# Substitutions in a minibinder against a DUF4878 domain-containing protein

The target was a DUF4878 domain-containing protein from Carbonactinospora thermoautotrophica.

Target sequence: MFRGGRQAVTLAVCGLAVAACGGAPGEAKGEKGVRDAVTAFARALVDDDPKAACDQLTDNAKRNAMATFHADTCEKAMERLAASLHDSTRKQAEDVPIAQVKIDGGNASVVFATKFIGEQDFDLKRVDGRWLLDDID

Starting binder: DPIADRFARQFERVFGREELERYGLTAEKLRELYERSAEDPEFRERLYRYLARLSPALYRYFRFLMRNSLQEEEERFLRDHLGRELA

Folding the sequences together gives this model.
């Protein structure tokens, strides 16, 4: 009935694998995954990392962003979005003002306490085991 | 007004001067449209409908920048007025 020995061996193996398993933002199933997806997106914009920003979007959101920002790639659209952000929005990205997270199966929404990027909420979908932003318009 | 100036510059960066000139959207016109849209919600809605018929791309980007700029206007207003009331 000694659990410590088995847990220690299991933890040692999982510990080595866990150290290598940082995961992509949004992989957690619950509220944490949804928050991580939104935070990673916001961080990518202010860090001028359009590839990371696009990686957090569904194909639908990429297409909509390209249409909105008159761009022929998602990365160019995200460059244009980031360039249009004012200083207070960039500061918000350090602590995104999420007031509520609602999850319904593979769909989620985030409601902001104050508008973020001019929007009161973002919509997300779970795609291939990961929360992605689906509507940031 | 620095917000209106940034609005016009960002619009030009995305569409380019040549395309904007085809629509008569000089920097001065864009600043004027921004300022009037910020002060007059009914004008803003009429302008949105007009832009959507003219060019969906112009409409989408104008609406995005408008929302973002109005957020900045609101934040500045609150900062200025709440700060003065506390002082």
């Amino acid at each position: 009935m000694f659990r410590g020995g088995r847990q220690a061996v299991t933890l040692a193996v999982c510990g080595l694998a866990v150290a290598a398993c940082g995961g992509a933002p949004g992989e957690a199933k619950g509220e944490k995954g949804v928050r991580d997806a939104v935070t990673a997106f916001a961080r990518a914009l202010v860090d001028d990392d359009p590839k990371a920003a696009c990686d957090q979007l569904t194909d639908n959101a990429k297409r909509n962003a390209m249409a909105t920002f008159h761009a022929d790639t998602c990365e160019k659209a995200m460059e244009r979005l980031a360039a249009s952000l004012h200083d207070s929005t960039r500061k918000q990205a350090e602590d995104v003002p999420i007031a509520q997270v609602k999850i319904d199966g593979g769909n989620a929404s985030v409601v902001f306490a104050t508008k973020f990027i001019g929007e009161q909420d973002f919509d997300l979908k779970r795609v291939d085991g990961r929360w992605l932003l689906d509507d940031i318009d | 007004d620095p917000i209106a100036d940034r609005f016009a510059r960002q619009f030009e960066r995305v569409f380019g001067r040549e395309e904007l000139e085809r629509y008569g959207l000089t920097a001065e016109k864009l600043r004027e449209l921004y300022e009037r849209s910020a002060e007059d919600p009914e004008f803003r809605e009429r302008l949105y409908r007009y832009l959507a018929r003219l060019s969906p791309a112009l409409y989408r980007y104008f609406r995005f920048l408008m929302r973002n700029s109005l957020q900045e206007e609101e934040e500045r207003f609150l900062r200025d007025h709440l700060g003065r009331e506390l002082a």

All structures were modelled, and the effects on binding were predicted from those models rather than measured.

## Candidate 1: Q10R

Gln10, in the binder's first helix, lay against target Ser84 and hydrogen-bonded to its backbone. In terms of binding the target, Q10R presumably left the binder on par with the current lead, the starting design. Arg10 kept those contacts and also bonded to the backbone of target Leu85, which apparently added too little for the substitution to be kept.

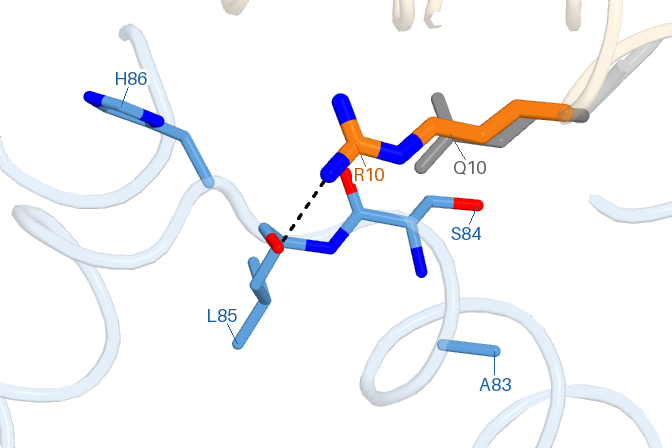
Q10R near target Ser84 and Leu85, with the old side chain gray, the new one orange and target residues blue. Only one of the repeated predictions is pictured each time, with dashes for its possible hydrogen bonds; only those that persist from model to model count as bonds in the text.

## Candidate 2: A57M

Ala57, in the binder's fifth helix, only grazed target His70. Carrying A57M, the binder was predicted to bind like the current lead. Methionine settled against His70, but binder Phe64 lost contact with target Ile117, and binder Arg67 lost its salt bridge to target Asp137. These changes may have cancelled out, and Ala57 stayed.

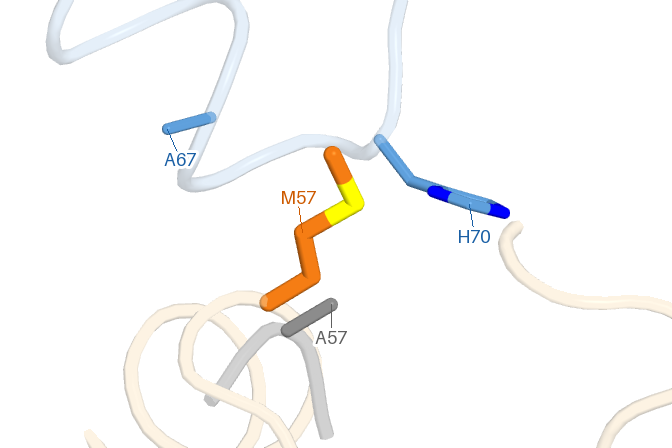
A57M with target Ala67 and His70.

## Candidate 3: E72K

Binder Glu72, in helix 5, rested against His86 in a target loop. The predicted verdict on E72K was a loss. The lysine variant could not be placed reliably on the target, so its contacts were unknown. A positive charge may have suited the surroundings of His86 less well than a negative one.

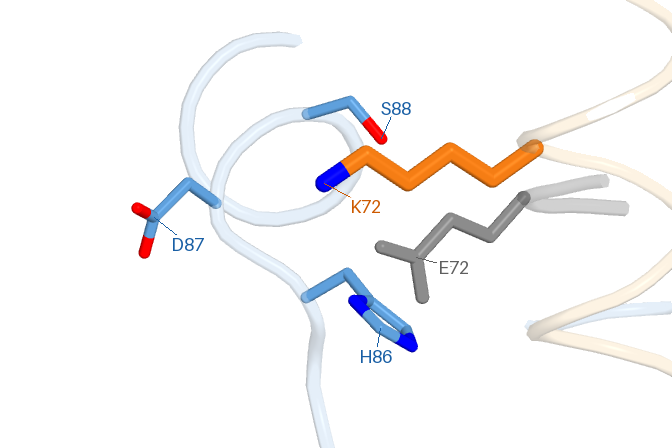
E72K with target His86, Asp87 and Ser88.

## Candidate 4: R13V/R67Y

Binder Arg13, in helix 1, brushed target Arg80 and Ala83, while Arg67, in helix 5, formed salt bridges with target Glu119 and Asp137. As long as R13V/R67Y was included, the binder was expected to underperform the current lead. The modelled complex was uncertain. Tyrosine could not have replaced the charge pairing, but the effects of the two substitutions could not be separated.

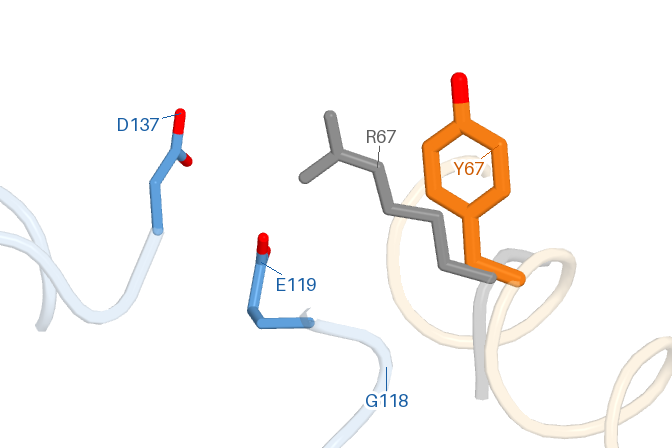
R67Y with target Gly118, Glu119 and Asp137.

## Candidate 5: Y61I

Binder Tyr61, in helix 5, lay against Phe69 on a target helix. For binding the target, Y61I presumably made the binder inferior to the current lead. No dependable binding arrangement emerged. Isoleucine is hydrophobic too, but its shorter, branched side chain probably could not meet Phe69 as a flat aromatic ring did.

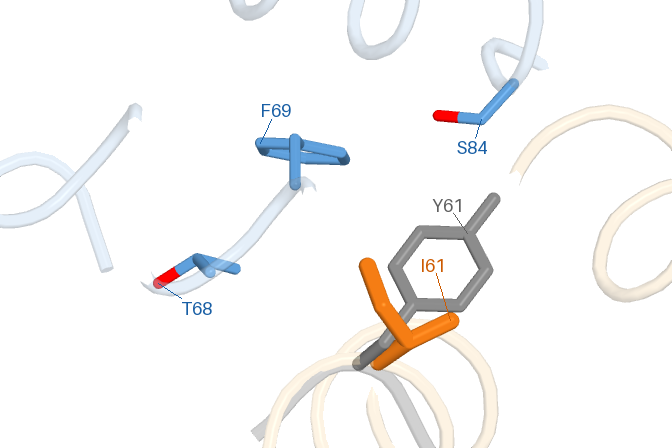
Y61I with target Thr68, Phe69 and Ser84.

## Candidate 6: E19A

Glu19, in the binder's second helix, hydrogen-bonded to target His70. With E19A, the binder was predicted to bind about as well as the current lead. Ala19 had no lasting contact with the target, which suggested that the bond had been dispensable, as exposed bonds competing with water often are. The lead kept Glu19.

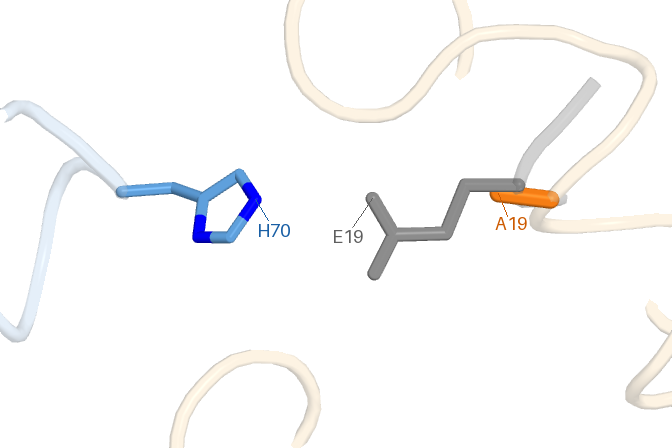
E19A with target His70.

## Candidate 7: V14P/Q71Y

Binder Val14, in helix 1, leaned on target Arg80. Binder Gln71, in helix 5, lay along target Lys115 and hydrogen-bonded to Gln92 and the backbone of Lys115 and Gly118. V14P/Q71Y was assessed, and the computed verdict was a loss. The binder's position became uncertain. Proline may have distorted helix 1, or tyrosine may have fitted poorly where an amide had bonded; either could account for the result.

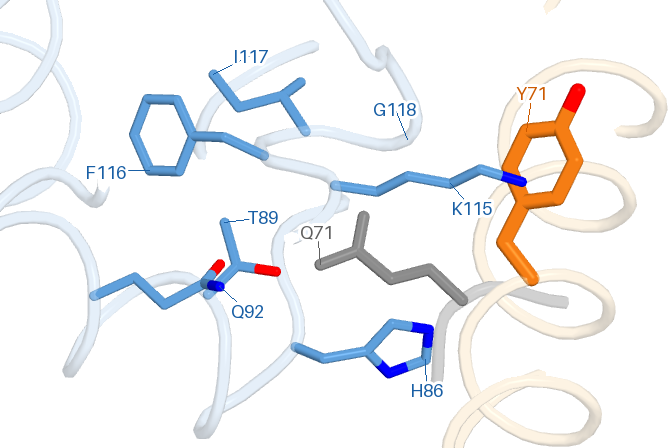
Q71Y with target Gln92 and the loop from Lys115 to Gly118.

## Candidate 8: A57S/R67L

Binder Ala57 sat at the edge of target His70, and binder Arg67 paired with target Glu119 and Asp137. With A57S/R67L in place, the binder was expected to track the current lead closely.

Ser57 hydrogen-bonded to the backbone of target Ala67, Leu67 rested on target Gly118, and binder Arg63 picked up a salt bridge to Glu119. Binder Gln10 lost its bond to target Ser84, and binder Phe64 its contact with Ile117. The new contacts may have compensated for the missing arginine. Neither substitution was kept.

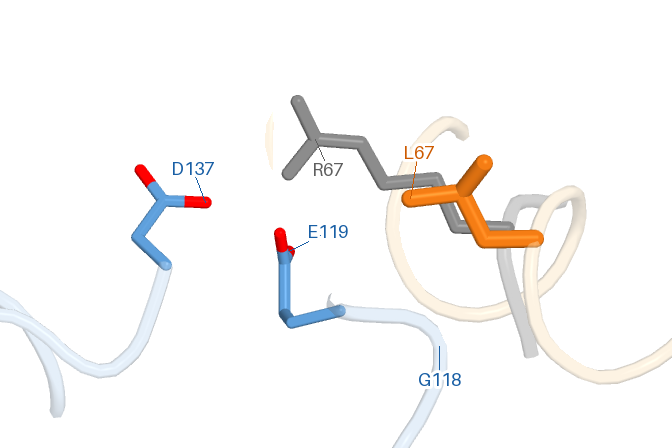
R67L with target Gly118, Glu119 and Asp137.

## Candidate 9: R6Y

Binder Arg6, early in helix 1, made only glancing contact with target His86. In terms of binding, R6Y presumably made the binder superior to the current lead, and it was carried forward.

Tyr6 lay against His86 and hydrogen-bonded to the backbone of target Ala83 and Ser84. Binder Ser69 gained a bond to His86, and binder Glu72 took over from Glu75 in bonding to target Ser88, while binder Gln10 let go of Ser84. A rigid ring with a polar tip probably fitted this helix end better than flexible arginine.

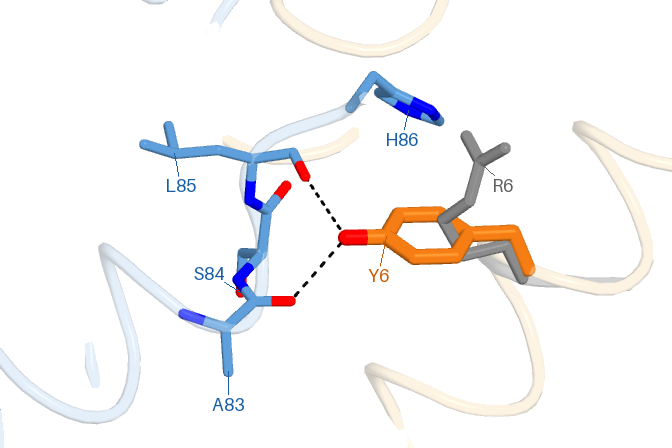
R6Y with target Ala83, Ser84, Leu85 and His86.

## Candidate 10: Y6H/L65Q

Binder Tyr6 engaged target Ala83, Ser84 and His86, whereas Leu65, in helix 5, scarcely reached Ser84. Carrying Y6H/L65Q, the binder was predicted to bind better than the current lead, and both substitutions were kept.

His6 retained the bond to the Ser84 backbone and lay against Ser84 and His86, while Gln65 remained marginal. Binder Gln10 returned to Ser84 and Val14 reached target His70, although several hydrogen bonds disappeared, including that from Ser69 to His86. A polar ring again seemed to suit position 6, but the contacts did not clearly explain the gain, and neither substitution could be credited alone.

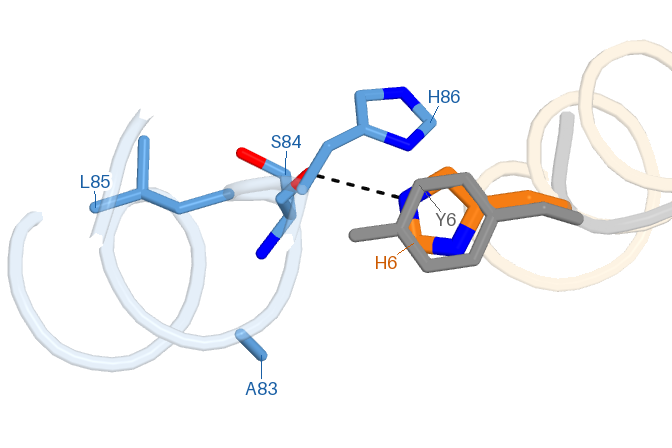
Y6H with target Ala83, Ser84 and His86.

## Candidate 11: R63Y/F64V

In helix 5, binder Arg63 formed a salt bridge with target Asp137, and Phe64 nestled among target Thr68, Phe69, Leu81 and Ser84. The predicted verdict on R63Y/F64V was a large loss. The model offered no trustworthy placement. Valine probably left the hydrophobic site underfilled, though removing the salt bridge may also have contributed.

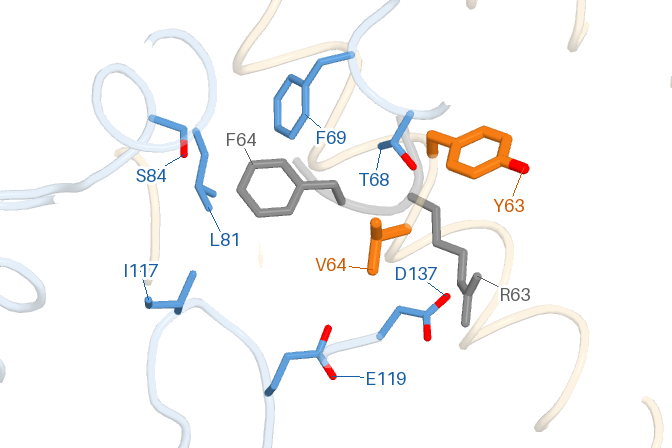
R63Y/F64V with target Thr68, Phe69, Leu81, Ser84, Ile117, Glu119 and Asp137.

## Candidate 12: R13D

Binder Arg13 lay just within reach of target Arg80 and Ala83. As long as R13D was included, the binder was expected to outbind the current lead, so it was adopted.

Asp13 hydrogen-bonded to Arg80 through its own backbone, and binder Gln65 now bonded to target Ser84. Binder Gln10 slipped off Ser84, and Arg67 lost its bridge to target Asp137. Replacing a positive charge with a negative one near Arg80 plausibly eased repulsion, although no salt bridge appeared.

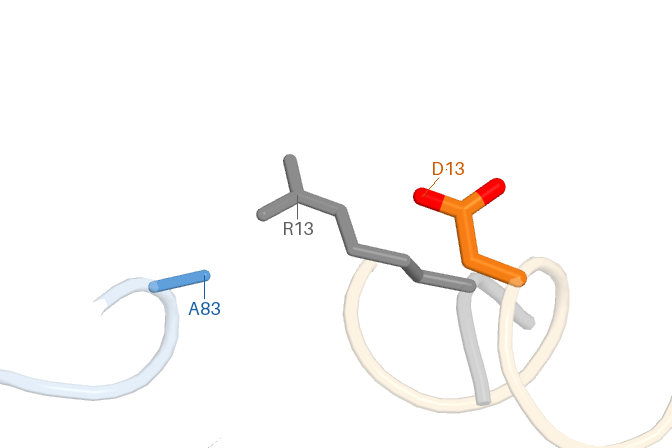
R13D with target Ala83.

## Candidate 13: F64L/Q71E

Binder Phe64 filled the site around target Phe69 and Leu81, and binder Gln71 bonded to target Gln92, Lys115 and Gly118. As a partner for the target, the F64L/Q71E binder was presumably far inferior to the current lead. Its binding geometry was unresolved. Leucine offers less surface than phenylalanine, and glutamate lacks the amide that donates hydrogen bonds to backbone carbonyls, so either could have been responsible.

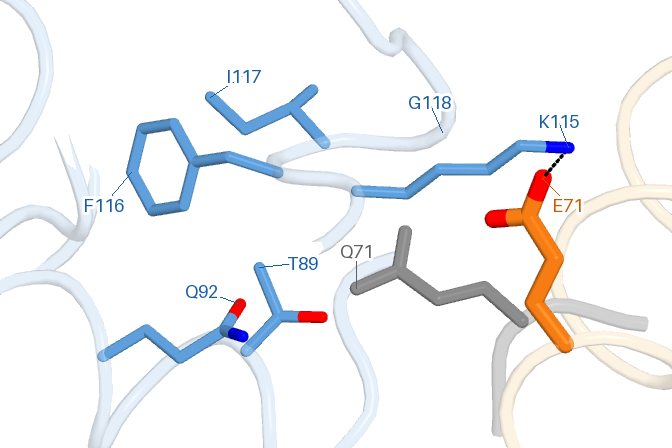
Q71E with target Gln92, Lys115 and Gly118.

## Candidate 14: F64L

Here only binder Phe64 was changed, at its site among target Thr68, Phe69, Leu81 and Ser84. Carrying F64L, the binder was predicted to bind far worse than the current lead. Again it could not be positioned with confidence. The site apparently needed the size and flat shape of the ring, beyond hydrophobicity alone. F64L was enough to explain the previous result, leaving the effect of Q71E unknown.

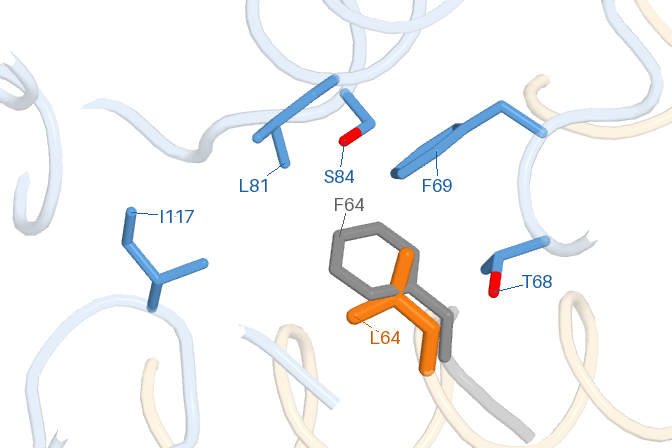
F64L with target Thr68, Phe69, Leu81, Ser84 and Ile117.

## Candidate 15: Y61K

Binder Tyr61 still rested on target Phe69. Y61K was assessed, and the computed verdict was a large loss. Lys61 only skimmed target Thr68, Phe69 and Ser84. Binder Phe64 gained contact with Ile117 but left Ser84, and binder Gln65 lost its bond there. Together with Y61I, this suggested that Phe69 favored an aromatic partner.

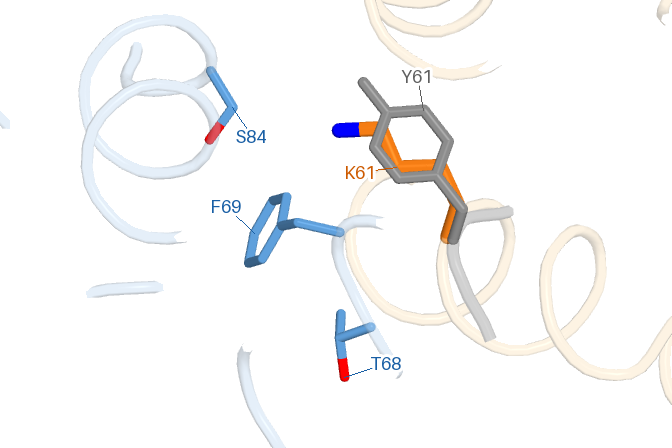
Y61K with target Thr68, Phe69 and Ser84.

## Candidate 16: R67N

Binder Arg67 hydrogen-bonded to the backbone of target Gly118 and formed a salt bridge with Glu119. With R67N included, the binder was expected to underperform the current lead. The short, neutral asparagine hardly reached either residue. Unlike in A57S/R67L, no other contacts stepped in, which may explain why removing the arginine was costly here.

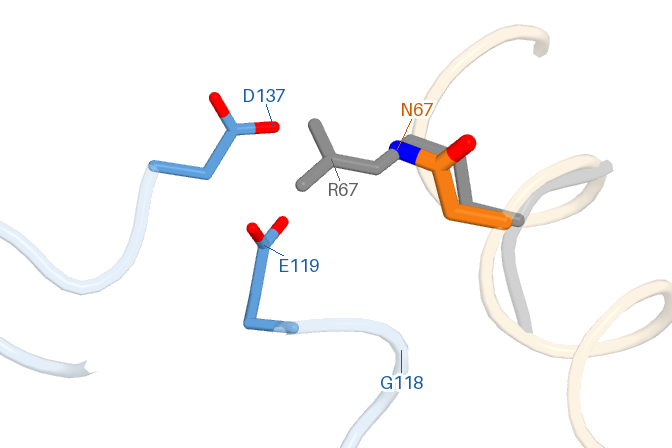
R67N with target Gly118, Glu119 and Asp137.

## Candidate 17: S69P

Binder Ser69, within helix 5, touched target His86 only lightly. In terms of binding the target, S69P presumably made the binder far inferior to the current lead. No credible arrangement was obtained. Proline lacks the backbone hydrogen that a helix needs, so it probably disrupted the segment presenting binder Phe64, Arg67 and Gln71.

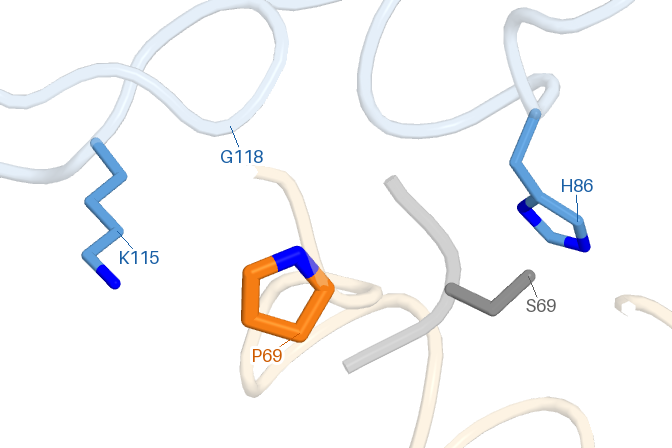
S69P with target His86, Lys115 and Gly118.

## The final design

The best design was candidate 12, which differed from the start by R6H/R13D/L65Q. It was predicted to bind far better than the starting binder, and its interface was modelled with confidence.

Final binder: DPIADHFARQFEDVFGREELERYGLTAEKLRELYERSAEDPEFRERLYRYLARLSPALYRYFRFQMRNSLQEEEERFLRDHLGRELA

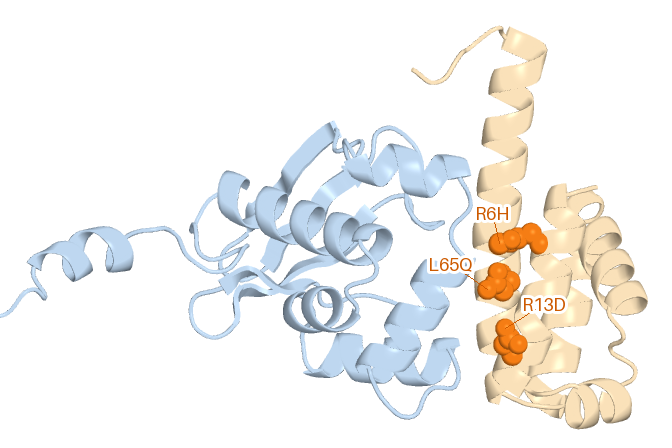
The final complex, with the target pale blue, the binder pale orange and the side chains that differ from the start as orange spheres.

## What the target wants from a binder

The predictions favored an aromatic core on binder helix 5, with Tyr61 against target Phe69 and Phe64 among target Thr68, Phe69, Leu81 and Ser84. Further along, they favored Arg67, long and positive, reaching target Glu119, and glutamate over lysine at position 72 near target His86. Binder Gln71 bonded to target Gln92 and the Lys115–Gly118 loop, though it was never changed alone.

On helix 1, the models preferred a polar ring at position 6, histidine or tyrosine, against target Ser84 and His86, and aspartate over arginine at position 13 near target Arg80. Binder Gln65 also bonded to Ser84, but its separate value was untested. Positions 10, 19 and 57 tolerated the substitutions tried, without predicted benefit.

The predictions argued against non-aromatic residues at binder positions 61 and 64, removing Arg67 without compensating contacts, and proline within the interface helices.